# Computed interface notes for a helical minibinder against a ribosomal subunit interface protein

## The covered surface

The binder covers a mostly helical surface of the target, the ribosomal subunit interface protein from an unclassified Candidatus Micrarchaeota. The surface mixes nonpolar patches with charged residues.

Target sequence: MEIGYMVLRRIKRKARALRGKVFSKLGYVPANVTVSGLKAGEQVFQESVLEECRSSLRKIRKRVRASELKVHVKSSQRGKGRRFEIKGTVILVHGMLHASASDRDLYLALTRVLYELEHAAMHSRK

Starting binder, 91 residues: NDEKVKKAAEQVAEALKGLSNEQIAAIITQARKAVMDRAPELSDEDLEFFGNLLKKLIEAYKDNEQLAEALKFIYQRYMKDVAEYKARKAQ

On the target, Ile3, Val7, Leu8, Ile11, Ala15 and Leu18 form one nonpolar stretch. Val44, Phe45 and Val49 form another, and Leu106, Tyr107 and Leu110 add a third. Glu47, Glu51 and Glu52 supply negative charge, while Arg10, Arg19 and Arg82 supply positive charge. Binder helices 1 and 2 lie along the first stretch, with Ile27 touching Ile11, Lys14, Ala15 and Leu18. Helix 4 places Phe73 among the other two.

Structures and binding effects alike are computed, not measured; they are plausible, but remain predictions. Each round mutates the current template, which changes only when a variant is predicted to bind better.

## Helix 4 and the outer face of helix 2

In round 1, predicted binding by the E22A+Q66L+F73Y variant trails that of the template, which is retained. In the template, binder Glu22 lies on target Gln43, Gln66 on Gly41, and Phe73 among Phe45, Ser48, Val49, Glu52, Leu106, Tyr107 and Leu110. The variant's own contacts cannot be modelled reliably. Tyrosine's added hydroxyl may suit this largely nonpolar pocket poorly, but the three mutations are not separated.

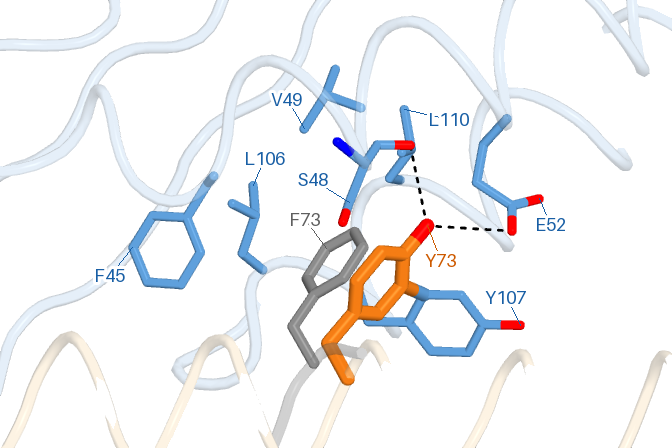
Close-up of F73Y, with the old binder side chain in gray, the new one in orange, and target residues Phe45, Ser48, Val49, Glu52, Leu106, Tyr107 and Leu110 in blue. Here and below, any dashes link polar atoms that lie close in one sampled model; the discussion ignores those that don't recur across predictions.

In round 2, the K17P+E69R+F73L variant is dropped: it is predicted to bind the target far worse than the template. Lys17, in a binder loop, offers a backbone hydrogen bond to target Arg19. Glu69 touches Phe45 and forms a salt bridge with Arg82, and Phe73 fills the pocket described above. No dependable placement exists for the replacements. Arg69 would set positive charge near Arg82, a likely penalty, though its share of the loss is unknown.

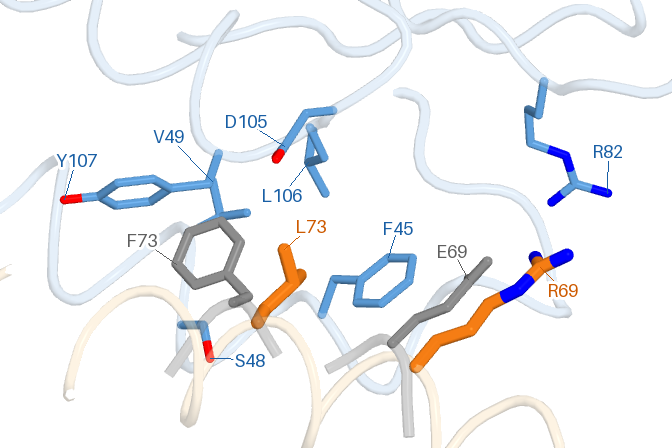
Close-up of F73L and E69R beside target residues Phe45, Ser48, Val49, Arg82, Asp105, Leu106 and Tyr107.

In round 3, the binder bearing E22Y is predicted to engage the target less tightly than the template does, so the template stands. Glu22, on helix 2, rests against target Gln43. The position of Tyr22 is uncertain, and that single earlier contact does not explain the loss.

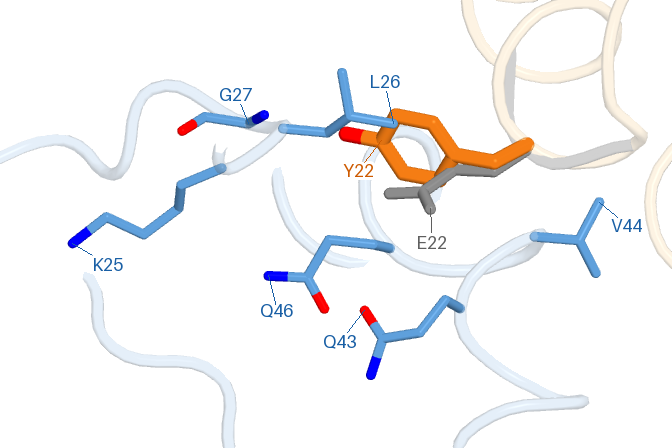
Close-up of E22Y beside target residues Lys25, Leu26, Gly27, Gln43, Val44 and Gln46.

In round 4, Q66R leaves the binder's predicted hold on the target looser than the template's, and is not kept. Gln66, on helix 4, sits against target Gly41. The model does not settle where Arg66 goes; its longer, charged side chain may be harder to accommodate here than neutral glutamine.

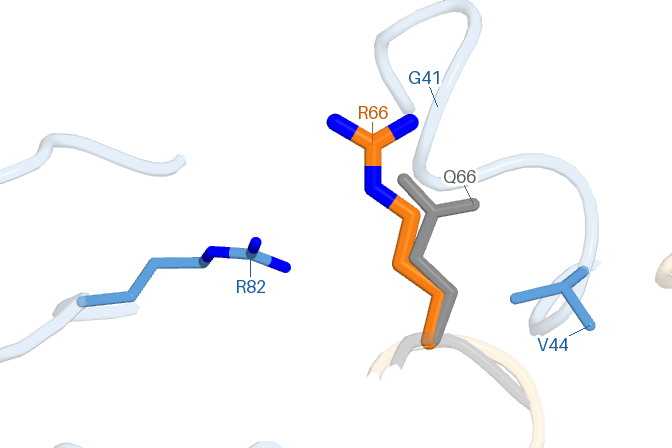
Close-up of Q66R beside target residues Gly41, Val44 and Arg82.

## The middle of helix 2 and its neighbors

In round 5, relative to the template, K33R+A34L+R38L makes the predicted interaction with the target much weaker, and the template is unchanged. Lys33 packs against target Glu51 and pairs with its charge, Ala34 lies on Arg10, and Arg38 on Met6. The new contacts are unresolved. Arg33 preserves the positive charge, so the added bulk of Leu34 is one suspect, but the round cannot isolate it.

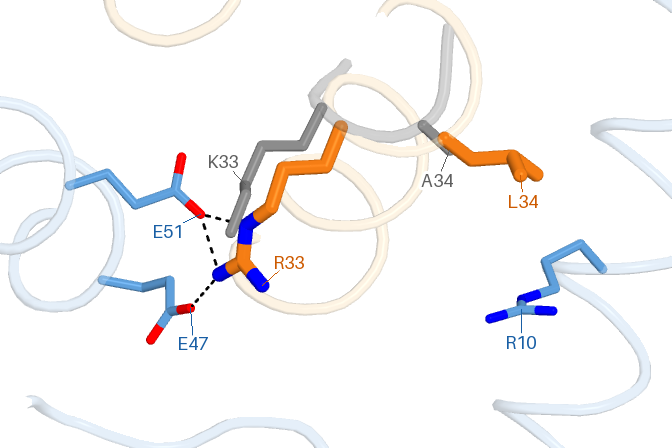
Close-up of K33R and A34L beside target residues Arg10, Glu47 and Glu51.

In round 6, per the model, K4R+E22R+A70Y probably lowers affinity for the target by a large margin, and the template stays. Lys4, on helix 1, has no steady target contact. Glu22 lies on Gln43, and Ala70, on helix 4, packs against Val44 and Phe45. The variant lacks a trustworthy interface model. Tyrosine is far larger than alanine, so crowding at position 70 is possible, though unproven in this combination.

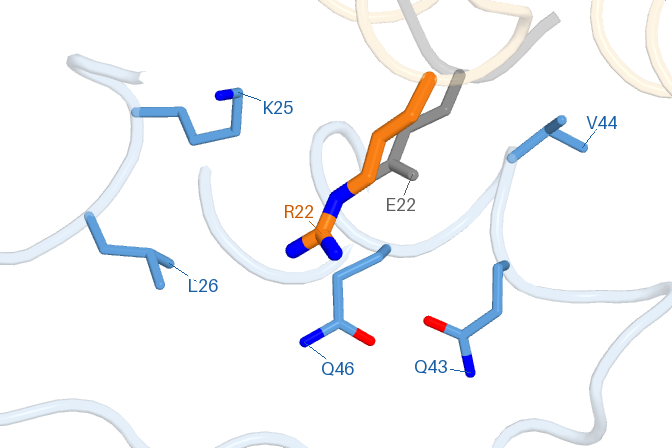
Close-up of E22R beside target residues Lys25, Leu26, Gln43, Val44 and Gln46.

In round 7, predicted binding by the K33E variant falls far short of the template's, which is kept. Lys33 forms a salt bridge with target Glu51. Although the new side chain's placement is unclear, glutamate reverses the charge, and repulsion from Glu51 is the likely reason.

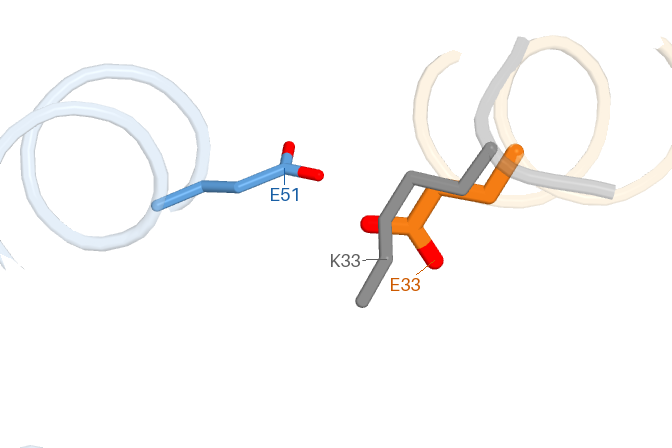
Close-up of K33E beside target residue Glu51.

## The start of helix 2 and the target's nearby loop

In round 8, the Q23K variant is kept: it is predicted to bind the target better, and becomes the new template. Gln23 packs against target Leu18. Lys23 instead uses its side chain to hydrogen-bond to the backbone of Leu18 and Lys21, and also packs on Phe23 of the target. These added polar contacts probably account for the gain.

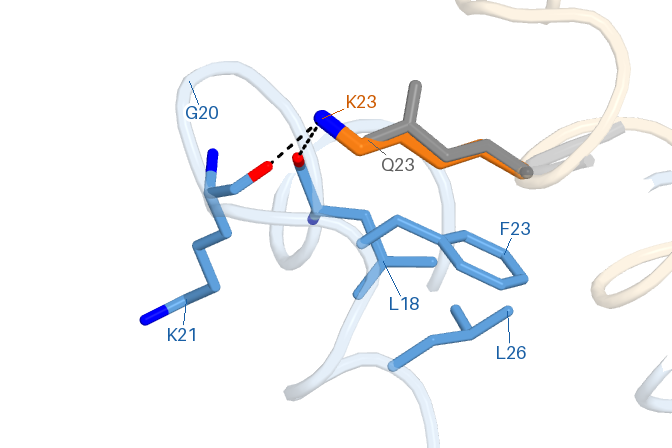
Close-up of Q23K beside target residues Leu18, Gly20, Lys21, Phe23 and Leu26.

In round 9, the binder bearing E22M is predicted to engage the target about as tightly as the template does, so the template is retained. Glu22 now touches both Phe23 and Gln43 of the target, and Met22 touches the same pair. Binder Ala26 also gains contact with Phe23. The largely unchanged contacts fit the similar result.

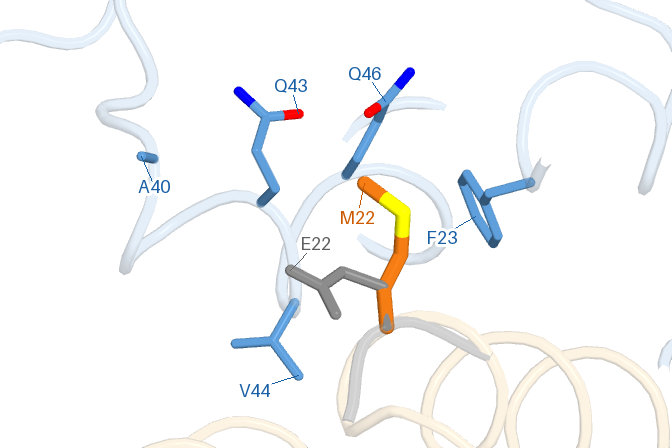
Close-up of E22M beside target residues Phe23, Ala40, Gln43, Val44 and Gln46.

In round 10, K23E+R32K+Q76H leaves the binder's predicted hold on the target far looser than the template's, and is set aside. Lys23 makes the backbone-directed hydrogen bonds just described, Arg32 has only slight contact with Glu51, and Gln76 hydrogen-bonds to Asp105 while packing on Tyr107. The replacements have no reliable pose. Loss of the polar contacts at 23 or 76 may contribute, but neither can be singled out.

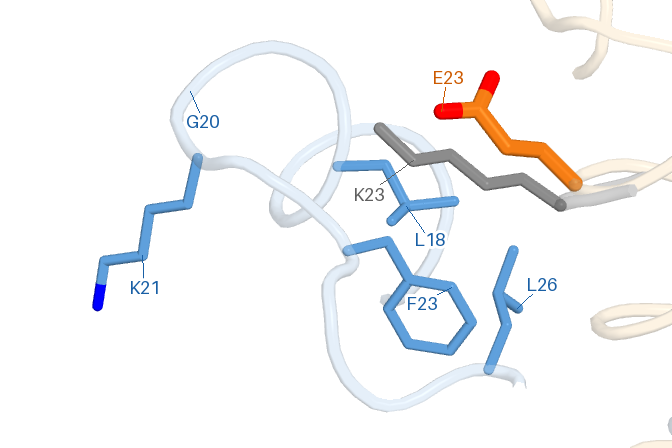
Close-up of K23E beside target residues Leu18, Gly20, Lys21, Phe23 and Leu26.

In round 11, relative to the template, A15Q+A26M+T29Q makes the predicted interaction with the target neither clearly stronger nor weaker, and the template continues. Gln15 keeps the backbone hydrogen bond to Arg19 and adds packing on Lys12. Met26 exchanges contact with Glu47 for Leu18 while still touching Leu26. Thr29 packs on Glu47 and Glu51 and hydrogen-bonds to Ser48; Gln29 only grazes these three. Binder Gln30 also loses its hydrogen bond to Glu47. Gains and losses may roughly cancel.

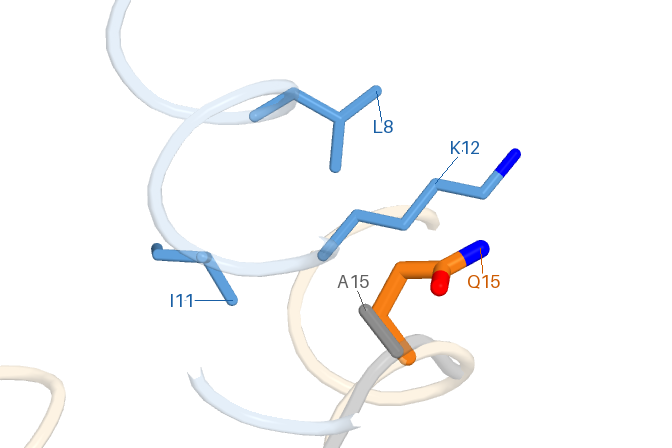
Close-up of A15Q beside target residues Leu8, Ile11 and Lys12.

## The far end of helix 4 and the facing charges

In round 12, per the model, R77M probably boosts affinity for the target by a large margin, and becomes the new template. Arg77 packs on Glu52 and Tyr107 and forms a salt bridge with Glu52. Met77 gives up that bridge but keeps both packing contacts and adds Thr111. Elsewhere, Ala31 reaches Ile11 and Arg32 pairs with Glu52, whereas Lys33 loses its salt bridge with Glu51, Phe73 loses contact with Glu52, and Asp81 comes near Glu52 with like charge. Methionine's nonpolar side chain probably suits the ground beside Tyr107 better.

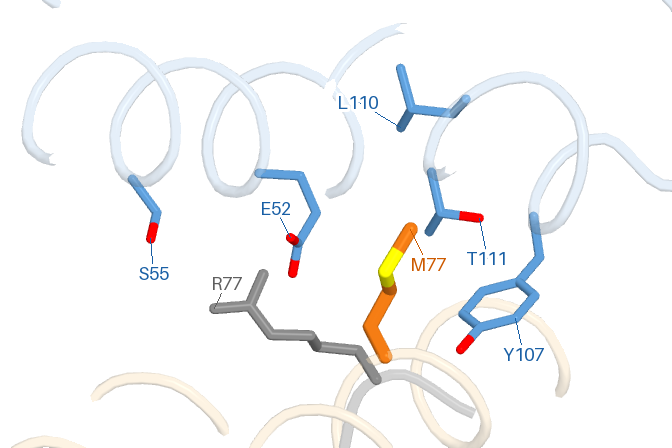
Close-up of R77M beside target residues Glu52, Ser55, Tyr107, Leu110 and Thr111.

In round 13, predicted binding by the A8L+R32K+E84Q variant surpasses that of the template, and the variant takes its place. Ala8, on helix 1, has no steady contact; Leu8 packs on Gly4 and Leu8 of the target. Lys32 maintains the salt bridge with Glu52, while Gln84 replaces a salt bridge to Lys59 with a hydrogen bond. Binder Leu42 loses Ile3, and Phe49 loses Gly4. The new nonpolar contact at position 8 may help, but the benefit belongs to the combination.

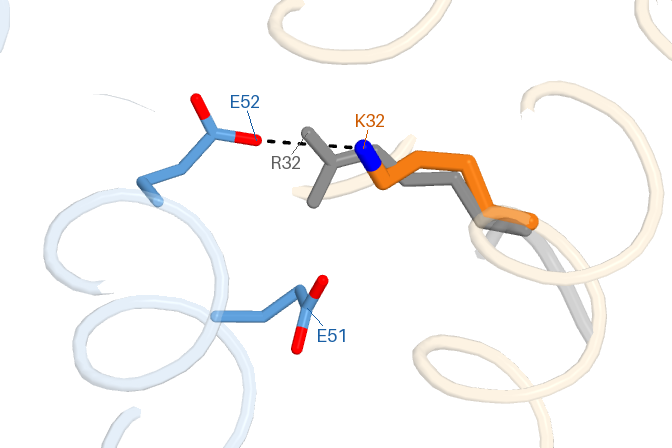
Close-up of R32K beside target residues Glu51 and Glu52.

## Helix edges and the small residues facing Val44

In round 14, the E22L variant is dropped: it is predicted to bind the target far worse. Glu22 touches target Phe23 and Gln43, and the pose of Leu22 is not dependable. The contacts do not explain why leucine fares so badly where methionine, in an earlier template, makes little difference.

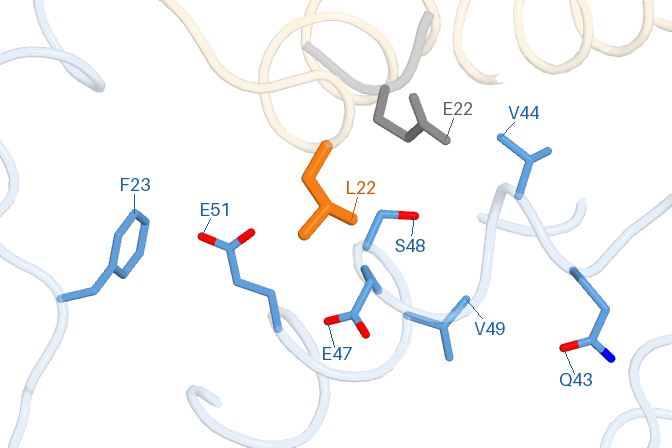
Close-up of E22L beside target residues Phe23, Gln43, Val44, Glu47, Ser48, Val49 and Glu51.

In round 15, the binder bearing R38L is predicted to engage the target less tightly than the template does, so the template remains. Arg38 makes only marginal contact with target Met6, whereas Leu38 packs against it properly. The contacts alone would suggest a gain, so they leave the loss unexplained.

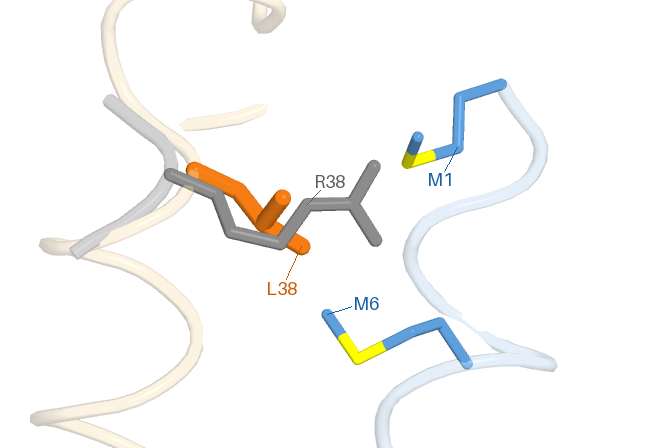
Close-up of R38L beside target residues Met1 and Met6.

In round 16, L8F+A25K+A70L leaves the binder's predicted hold on the target far looser than the template's, and is rejected. Leu8 packs on target Gly4 and Leu8, Ala25 on Val44, and Ala70 on Val44 and Phe45. The variant's interface is not reliably modelled. All three replacements are larger, so crowding is plausible, without showing which one matters.

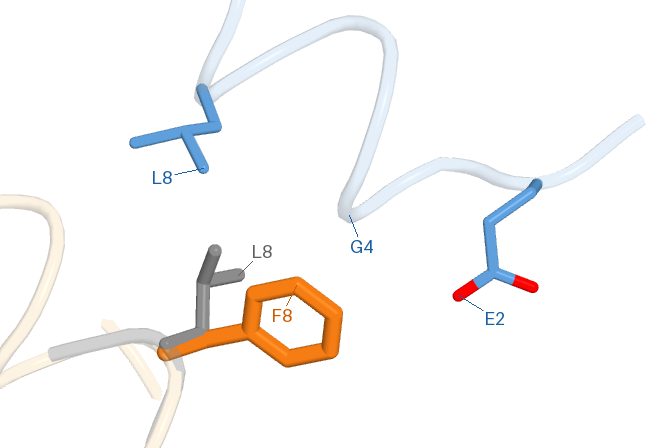
Close-up of L8F, with the variant laid onto the earlier design's pose, beside target residues Glu2, Gly4 and Leu8.

In round 17, relative to the template, A70I makes the predicted interaction with the target much weaker, and the template is kept. Ile70 still packs on Val44 and Phe45, and binder Gln66 even gains contact with Val44. The listed contacts show no loss; strain from the bulkier side chain is only a possible reason.

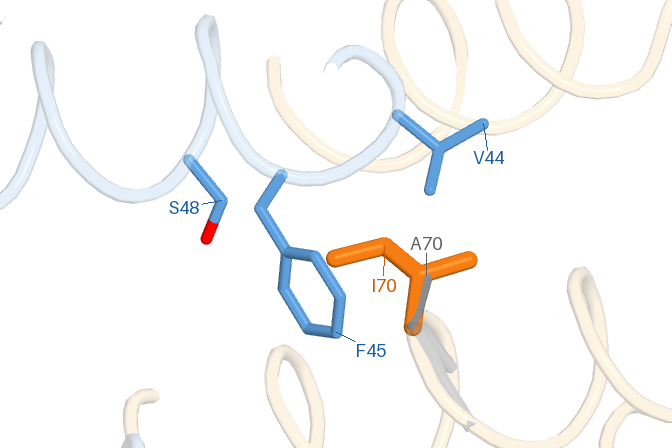
Close-up of A70I beside target residues Val44, Phe45 and Ser48.

## The final design

The best design is the round 13 variant, which carries A8L+Q23K+R32K+R77M+E84Q relative to the start. It is predicted to bind far better than the starting design, with a confidently modelled interface.

Final binder: NDEKVKKLAEQVAEALKGLSNEKIAAIITQAKKAVMDRAPELSDEDLEFFGNLLKKLIEAYKDNEQLAEALKFIYQMYMKDVAQYKARKAQ

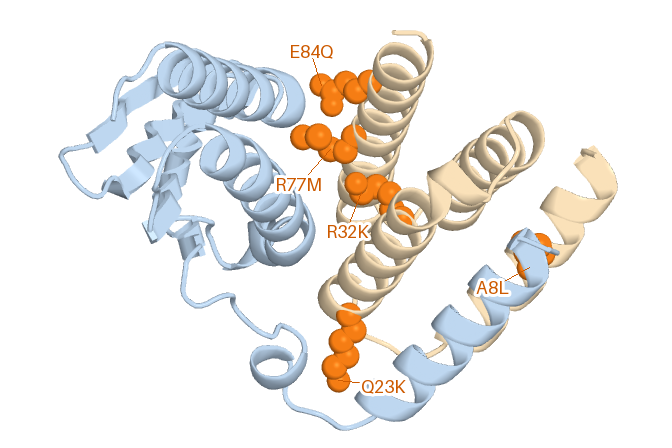
The whole final complex, with the target in pale blue, the binder in pale orange, and the side chains that differ from the start as orange spheres.

## What this target wants from a binder

The predictions favor a nonpolar core with charges matched around it. Position 77 favors methionine beside Tyr107 and Thr111. Phenylalanine at 73 fills the neighboring pocket; tyrosine and leucine appear there only in losing combinations, so their individual costs are unknown. Position 70 favors alanine: isoleucine alone is strongly disfavored, and larger residues also appear in losing combinations. Leucine at 8 is promising, though untested alone.

Around this core, lysine at 23 suits the backbone near Leu18 and Lys21. Positive charge suits position 33, near Glu51, where glutamate is strongly disfavored. Lysine at 32 can pair with Glu52, and glutamate at 69 with Arg82, although neither has been isolated as a cause of better or worse binding.

Some positions resist simple rules. At 22, glutamate and methionine are predicted to be similar, but tyrosine and especially leucine are worse. Arginine is disfavored at 66 yet favored over leucine at 38, despite leucine's better packing there. The predictions therefore advise against reversing matched charges, enlarging alanine 70, or assuming that an extra contact means tighter binding.